Q: What surface does the binder cover? The target is a DUF551 domain-containing protein: MDKYVWHSVQDELPPSDAPMLILMVKHIYQNENDYERYMRLGFYAPAFGKRAWRDEFNDPLEHSDWYIVTHWTYAPEEPKET
The starting antibody Fv is: VH: QVQLQESGPGLVAPSQSLSITCTVSGFDDNFHTLNWVRQPPGKGLEWLGMINFLGLPAYNSALKSRLSISKDNSKSQVFLKMNSLHTDDTARYYCARKLWYGLDYWGQGTTLTVSS VL: DIVLTQSPASLSASVGETVTITCRASGNIGYRVAWYQQKQGKSPQLLVYSASDRVDGVPSRFSGSGSGTQYSLKINSLQPEDFGSYYCQHNYNYIVTFGGGTKLEIK

The predicted pose of the binder on its target:
């Protein structure tokens, strides 16, 4: 964790050519104080006329008001062979 | 502009194998999933399988033993292979892109006739 | 295994009429539903995704709705270009399932 820089979506969105990202998703249950956070792979890319957070299935990560992408960071490079 | 185009052999004998190619262009990113769907003459749509952006396929369970889906990113092509063809495999074969629980772009399809 | 039962299988209607096509699922599918139009000899075209969201350029006379196990496509004030076949479709992760289709014909 300390070798990654988290970017808040409130401050900065990924560039248009960004690769696959590691995302922090906030899932709100009953109210704004009843939530958990978890990581997903995904990207910020076009979906039906505007950029959106797409998951690994090309489905919306923010599929309801109860799911919010809060931060993003770049994933590590693929391991080199051998 | 997104484009998908299928190409295949047109006519194949029973018990032989099918190979159909989907050539894609105009995608805004490299994270798309491609699906294969077929339609027998006068009948409905049947999903065959998909391949995701990592090259990992999934298949219709009823047809899985006869199907293979692969891709070549350097040529922007996705391949459908089907073994042990029957006359019931006569259909128009489509490739289609997945987005938001649906298939947002379709090729024009290519017709396969399985006949002796 | 989700099964989609689409009804009616065929429908005759006149220009200017309003029609509704239904899609019933064997289990709760949420809003993971799409609707397609297919004209004779053409590829299917996506009309509605996520149960109710129209693709840009699709006329507002097309509307999708539903929840749980039951979904509908409504076509208000039919136009000559609306005749053809319609399919509902469910997707969960990798798996895609189609309804049996509805053929909409001129009365």
């Amino acid at each position: 964790m300390d070798k990654y820089v988290w970017h808040s979506v409130q401050d900065e969105l990924p560039p248009s050519d960004a690769p696959m990202l590691i995302l922090m998703v906030k899932h709100i249950y009953q109210n704004e104080n009843d939530y958990e956070r978890y990581m997903r792979l995904g990207f910020y890319a076009p979906a039906f006329g505007k950029r959106a957070w797409r998951d690994e299935f090309n489905d919306p990560l923010e599929h309801s008001d109860w799911y919010i992408v809060t931060h993003w960071t770049y994933a590590p490079e693929e391991p080199k062979e051998t | 502009q997104v484009q998908l185009q299928e190409s295949g052999p047109g006519l194949v004998a029973p018990s032989q194998s099918l190979s159909i190619t989907c050539t894609v262009s105009g995608f805004d990113d490299n994270f798309h999933t491609l699906n294969w769907v077929r339609q027998p003459p006068g009948k409905g749509l049947e999903w065959l399988g998909m391949i995701n952006f990592l090259g990992l396929p999934a298949y219709n369970s009823a047809l899985k033993s006869r199907l293979s889906i692969s891709k070549d990113n350097s040529k922007s092509q996705v391949f459908l292979k089907m073994n042990s063809l029957h006359t019931d495999d006569t259909a128009r074969y489509y490739c289609a892109r997945k987005l938001w629980y649906g298939l947002d772009y379709w090729g024009q399809g290519t017709t396969l006739t399985v006949s002796s | 295994d989700i099964v989609l039962t689409q009804s009616p299988a065929s429908l005759s209607a006149s220009v200017g009429e309003t029609v509704t096509i239904t899609c019933r699922a064997s289990g709760n599918i949420g809003y993971r539903v799409a609707w397609y139009q297919q004209k004779q000899g053409k590829s299917p075209q996506l009309l509605v995704y996520s149960a109710s969201d129209r693709v840009d350029g699709v006329p507002s006379r097309f509307s999708g709705s539903g929840s749980g196990t039951q979904y509908s496509l409504k076509i208000n004030s039919l136009q000559p270009e609306d005749f053809g076949s319609y399919y509902c479709q469910h997707n969960y992760n990798y798996i895609v399932t189609f309804g049996g289709g509805t053929k909409l014909e001129i009365k």

A: It covers strands and loops bearing the target's aromatic F43, F48 and F57 and charged R54, E56 and D59. Numbering is sequential along each chain, including the antibody's heavy (HC) and light (LC) chains. All structures and binding changes here are computed, not measured.

Q: Assess whether HC L99F, LC Y49H and LC N93S together damage predicted binding.

A: They do, severely. HC L99 and LC Y49 originally rest against target F48, and LC N93 against target F57. The candidate has no reliable pose, so the cause is unclear.

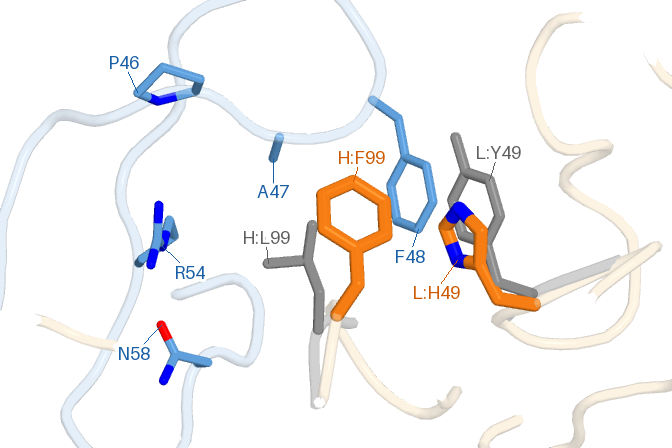
HC L99F and LC Y49H overlaid on the earlier pose near target F48, with old side chains gray, new ones orange and target residues blue. In every panel, a dashed line is a polar contact in that particular model; some don't hold up in repeat predictions, and the text doesn't count them.

Q: Does HC F31P make the predicted association less stable?

A: Yes, far less. In CDR-H1, F31 lies against target P19, M20 and F43, and its backbone hydrogen-bonds to target N58. No dependable pose emerges with proline, which may distort the loop.

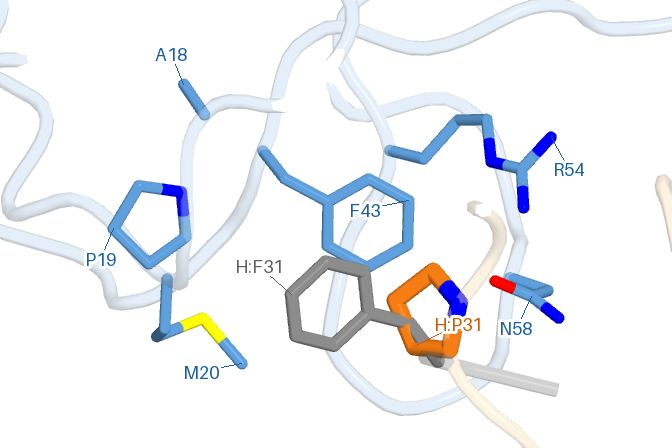
HC F31P near target P19, M20, F43 and N58.

Q: Does HC L99I strengthen predicted binding?

A: No, it stays about the same. This CDR-H3 residue keeps target A47 and F48 and trades target R54 for N58, suggesting either aliphatic shape fits. The starting design remains the baseline.

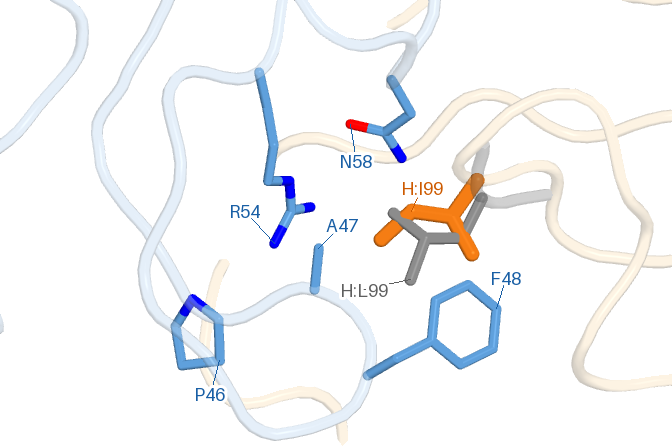
HC L99I near target A47, F48, R54 and N58.

Q: If we swap in HC F31H and HC W100F, does the modelled binder hold on differently?

A: Yes, it holds on better, and both enter the baseline. HC H31 gives up target P19 and M20, keeps F43 and N58, and hydrogen-bonds to the target's A18 backbone, which a phenyl ring cannot do. In CDR-H3, F100 still meets target A47, F48, A52, R54, D59 and P60 and keeps the backbone bond to N58. Neither substitution can be credited alone.

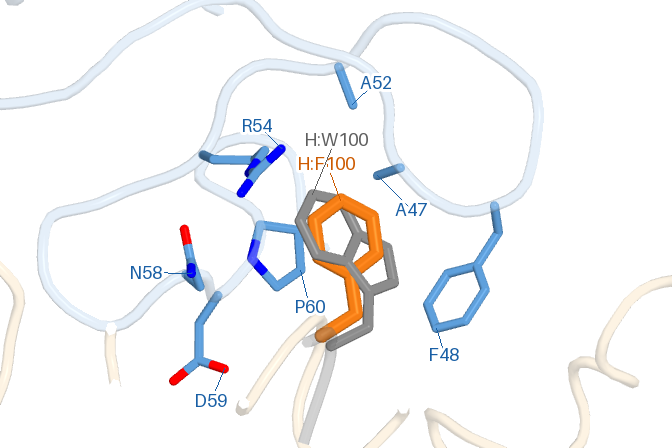
HC W100F among target A47, F48, A52, R54, N58, D59 and P60.

Q: Classify the effect of LC Y94R on predicted binding as increased, decreased or unchanged.

A: Essentially unchanged, so it is not kept. Both side chains reach from CDR-L3 to target F57; arginine's long, flat-ended chain can plausibly stand in for a ring.

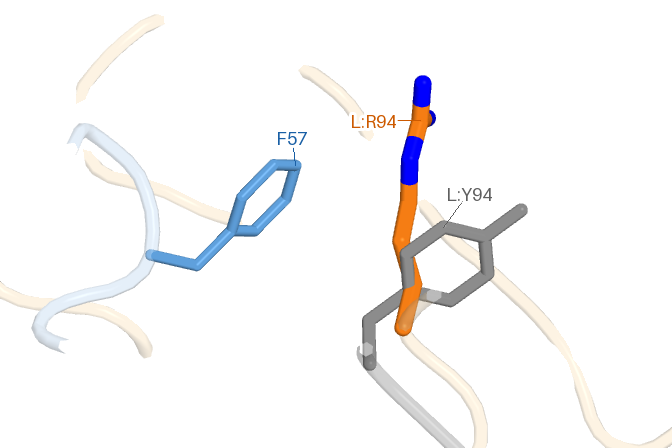
LC Y94R beside target F57.

Q: How would you characterise the impact of HC H31P with LC Y94R on the modelled bound state?

A: It is destabilised. LC R94 still touches target F57, but HC P31 loses histidine's hold on target A18, F43 and N58. Since LC Y94R alone is neutral, proline is the likely cause.

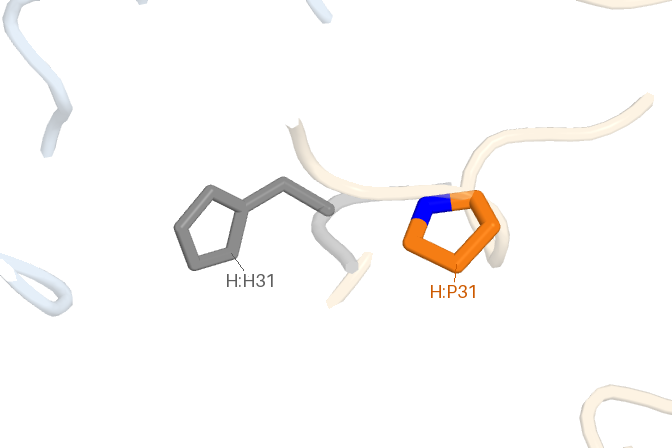
HC H31P, with the old binder overlaid on the new pose and no target residue close enough to draw.

Q: Assess whether HC F100I, LC Y31W and LC V55L damage predicted binding.

A: They do, badly, leaving no trustworthy pose. The candidate alters the broad HC F100 contact, LC Y31's hydrogen bond to the target's H63 backbone and LC V55's contact with target F48. Any could matter.

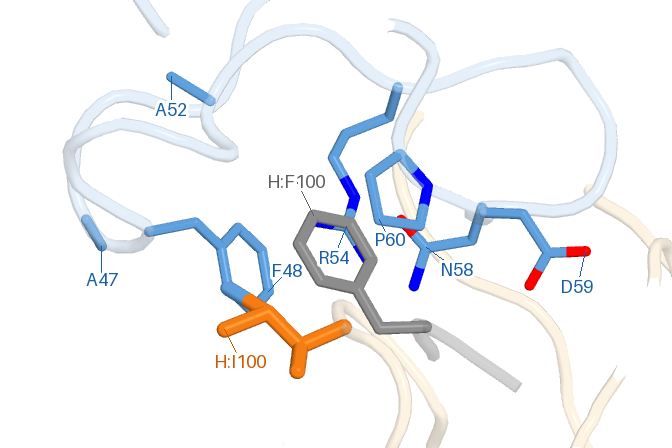
HC F100I near target F48, R54 and P60.

Q: Do HC F53M, HC D104G and LC N93G make the predicted association less stable?

A: Yes, much less. In CDR-H2, M53 keeps target M20, F43 and E56, loses D55 and adds a backbone bond to E56. HC G104 loses target F48, while LC position 93 stays peripheral. The lost packing or two flexible glycines may be responsible.

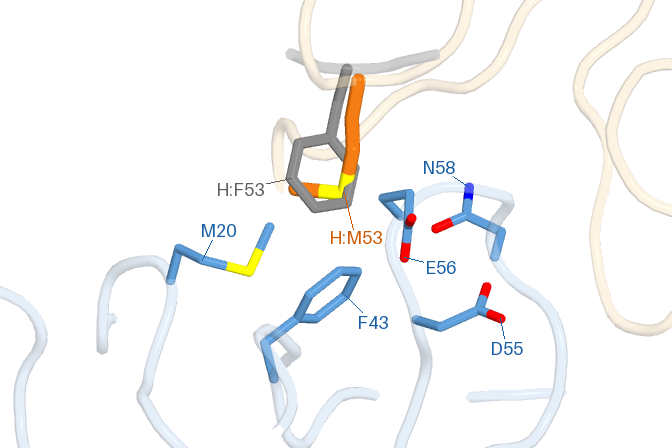
HC F53M near target M20, F43, D55 and E56.

Q: Do HC H31R and LC Y31G strengthen predicted binding?

A: No, it weakens. HC R31 keeps histidine's contacts and adds a hydrogen bond to the target's S16 backbone, but LC G31 loses target H63, and HC L54 leaves target L41. The extra bond apparently does not compensate.

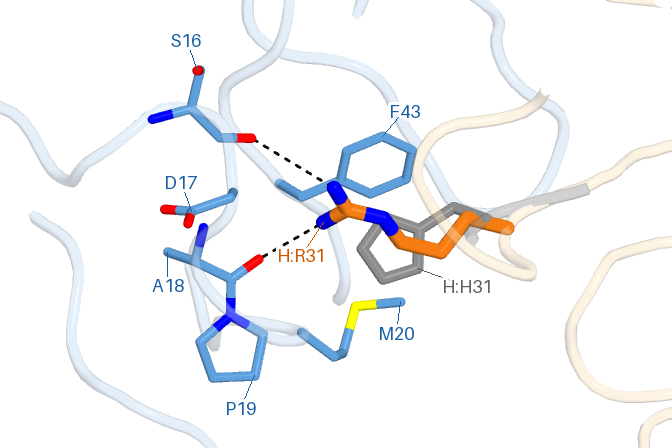
HC H31R near target S16, A18 and F43.

Q: If we swap in HC F53V, does the modelled hold change?

A: Yes, it improves, making this the baseline. Valine gives up target M20 and D55, keeps F43 and E56, and gains a backbone bond to E56. HC H31 adds a backbone bond to target R54, and HC D29 meets target A45 and P46. A compact side chain may let the loops settle closer; the E56 bond cannot guarantee a gain, since the methionine candidate also has it.

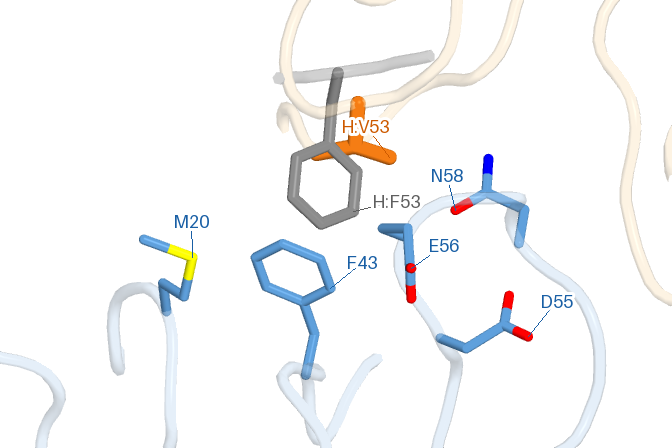
HC F53V near target M20, F43, D55 and E56.

Q: Classify the predicted effect of HC T33V, HC K98G and LC Y31G on binding.

A: Greatly decreased, with no credible pose. HC T33 loses the hydroxyl that bonds to the target's E56 backbone, and HC K98 the charge that pairs with target D59. LC Y31 has no lasting contact in this baseline. The salt bridge is a plausible loss, but is not isolated.

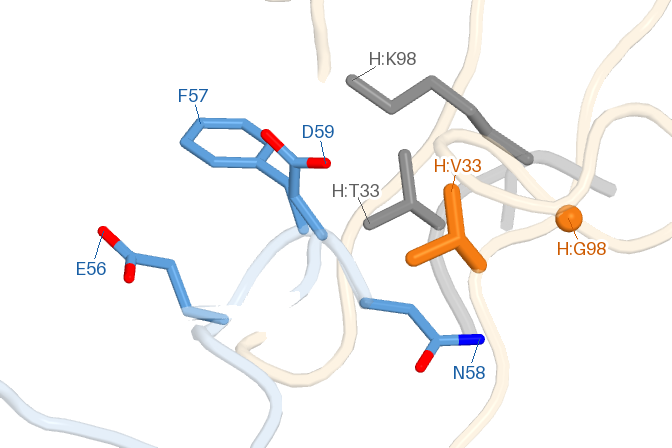
HC T33V and HC K98G near target E56, F57, N58 and D59.

Q: How do HC D28S, HC D29M and LC Y49W affect the modelled bound state?

A: It is strongly destabilised, and the pose is uncertain. HC D28 only grazes target P46, but HC D29 forms a salt bridge with target R54 that methionine cannot. Tryptophan in the LC framework might also crowd target F48.

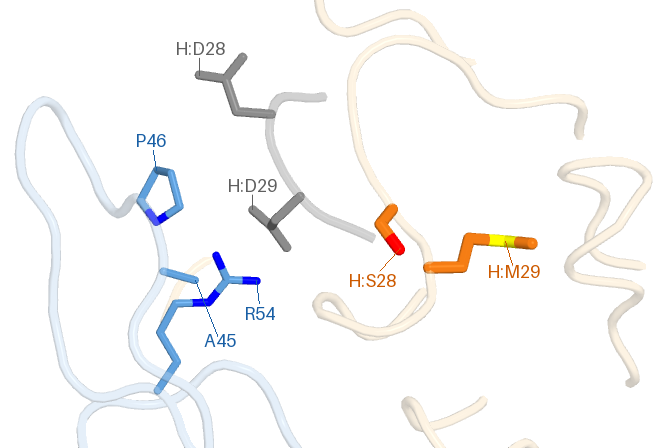
HC D28S and HC D29M overlaid on the earlier pose near target A45, P46 and R54.

Q: Assess whether HC T33V, HC A58V and HC D104S damage predicted binding.

A: They don't; it improves, and all three join the baseline. HC V33 gives up the hydrogen bond to target E56 and sits against F57 and N58. HC V58 newly brushes target F57, and HC S104 keeps target F48. Less polarity beside these rings may help, though credit is shared. Valine's tolerance here casts suspicion on the glycines that accompany it earlier.

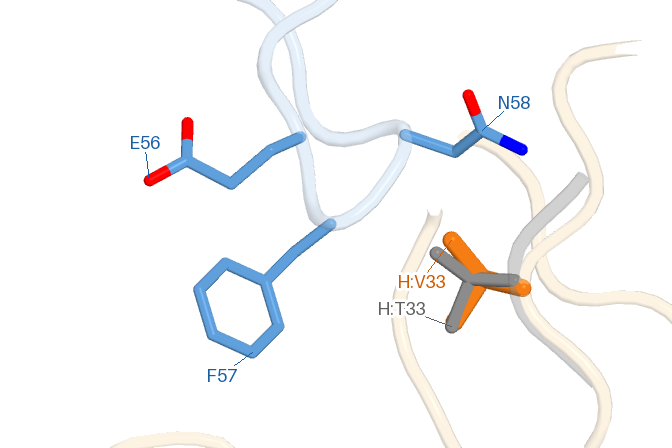
HC T33V near target E56, F57 and N58.

Q: Do HC F100I and LC Y94L make the predicted association less stable?

A: Yes, far less. LC L94 keeps target F57, but HC I100 loses target A52 and D59, and HC H31 loses its bonds to target A18 and R54. Isoleucine probably fills this site less well than a ring, although it never appears alone.

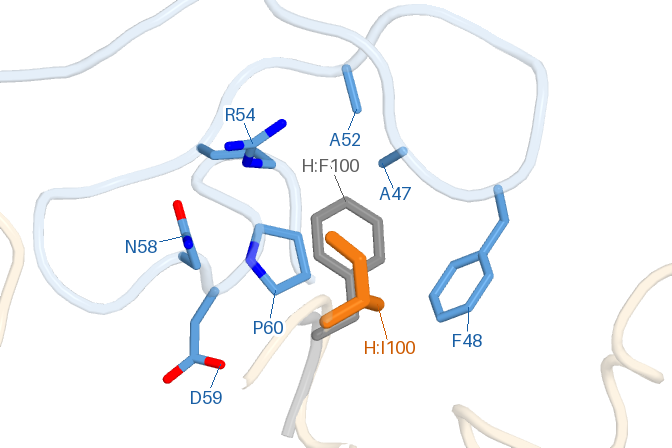
HC F100I among target A47, F48, A52, R54, D59 and P60.

Q: Do HC V33H, HC L99K and LC V55T strengthen predicted binding?

A: No, it is far weaker, without a reliable pose. In the baseline, HC V33 meets target F57, HC L99 meets target A47, F48 and R54, and LC V55 skims target F48. All become more polar, and lysine may be repelled by target R54.

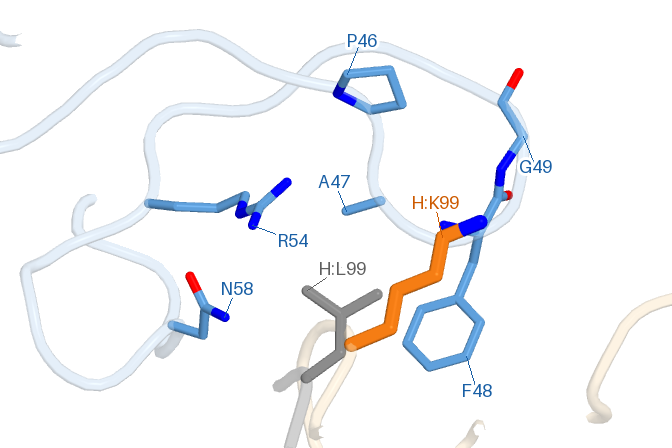
HC L99K overlaid on the earlier pose near target A47, F48 and R54.

Q: If we swap in HC H31L and HC K98G, does the modelled binder hold on differently?

A: Yes, it loses much of its hold, and the pose shifts. HC L31 keeps target F43 and N58 but loses the hydrogen bonds to A18 and R54. HC G98 loses target N58 and D59, and HC D29's salt bridge to target R54 breaks. LC R32 pairs with target D59 instead, apparently without making up the loss.

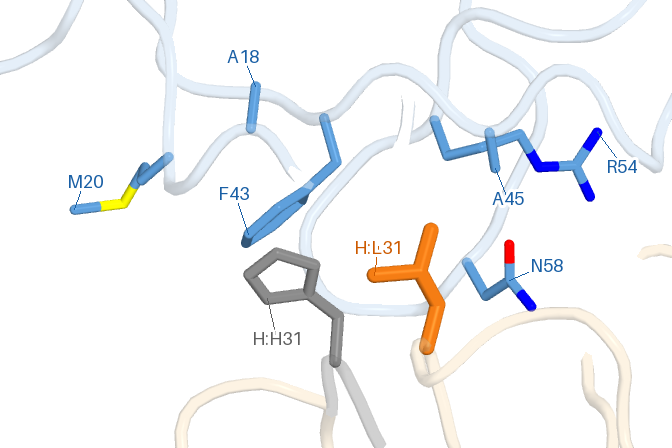
HC H31L near target A18, F43, R54 and N58.

Q: Classify the predicted effect of HC H32N on binding.

A: About unchanged, so the baseline stands. Both residues only graze target N58, which probably leaves little to gain or lose.

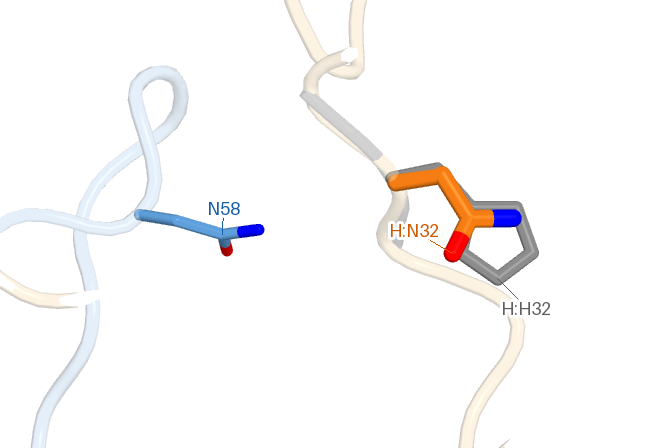
HC H32N beside target N58.

Q: Which design comes out best?

A: It carries HC F31H, T33V, F53V, A58V, W100F and D104S, with the LC unchanged: VH: QVQLQESGPGLVAPSQSLSITCTVSGFDDNHHVLNWVRQPPGKGLEWLGMINVLGLPVYNSALKSRLSISKDNSKSQVFLKMNSLHTDDTARYYCARKLFYGLSYWGQGTTLTVSS VL: DIVLTQSPASLSASVGETVTITCRASGNIGYRVAWYQQKQGKSPQLLVYSASDRVDGVPSRFSGSGSGTQYSLKINSLQPEDFGSYYCQHNYNYIVTFGGGTKLEIK
Its predicted binding is far better than the starting design's, and its modelled interface is confident.

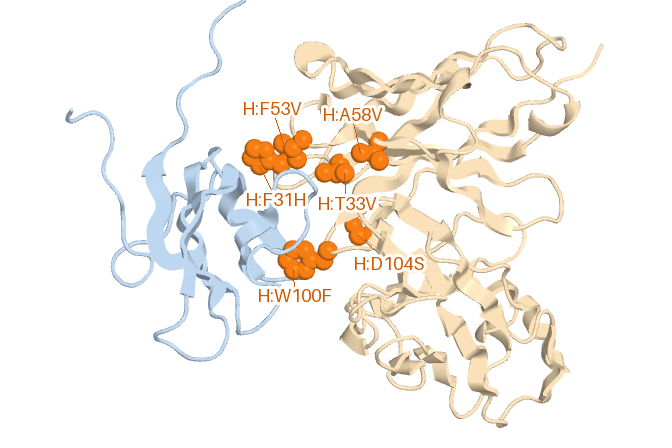
The final complex, with the target pale blue, the binder pale orange and side chains that differ from the start as orange spheres.

Q: What does this target want from a binder?

A: The predictions favor an aromatic ring at HC 100 against target F48 and P60, with leucine or isoleucine at HC 99. They favor keeping opposite charges paired: HC D29 with target R54, and HC K98 with target D59. Histidine suits HC 31, touching target F43 while bonding to the A18 backbone, and compact valine suits HC 53, the only substitution that improves predicted binding alone.

Target F57 is well covered by HC V33 and LC Y94, and target F48 by HC S104 with LC L46 and Y49. Proline at HC 31 is the clearest thing to avoid. Glycine at HC 98 or 104, isoleucine at HC 100, lysine at HC 99 and loss of the HC 29 acid also look unfavorable, though each appears only alongside other substitutions.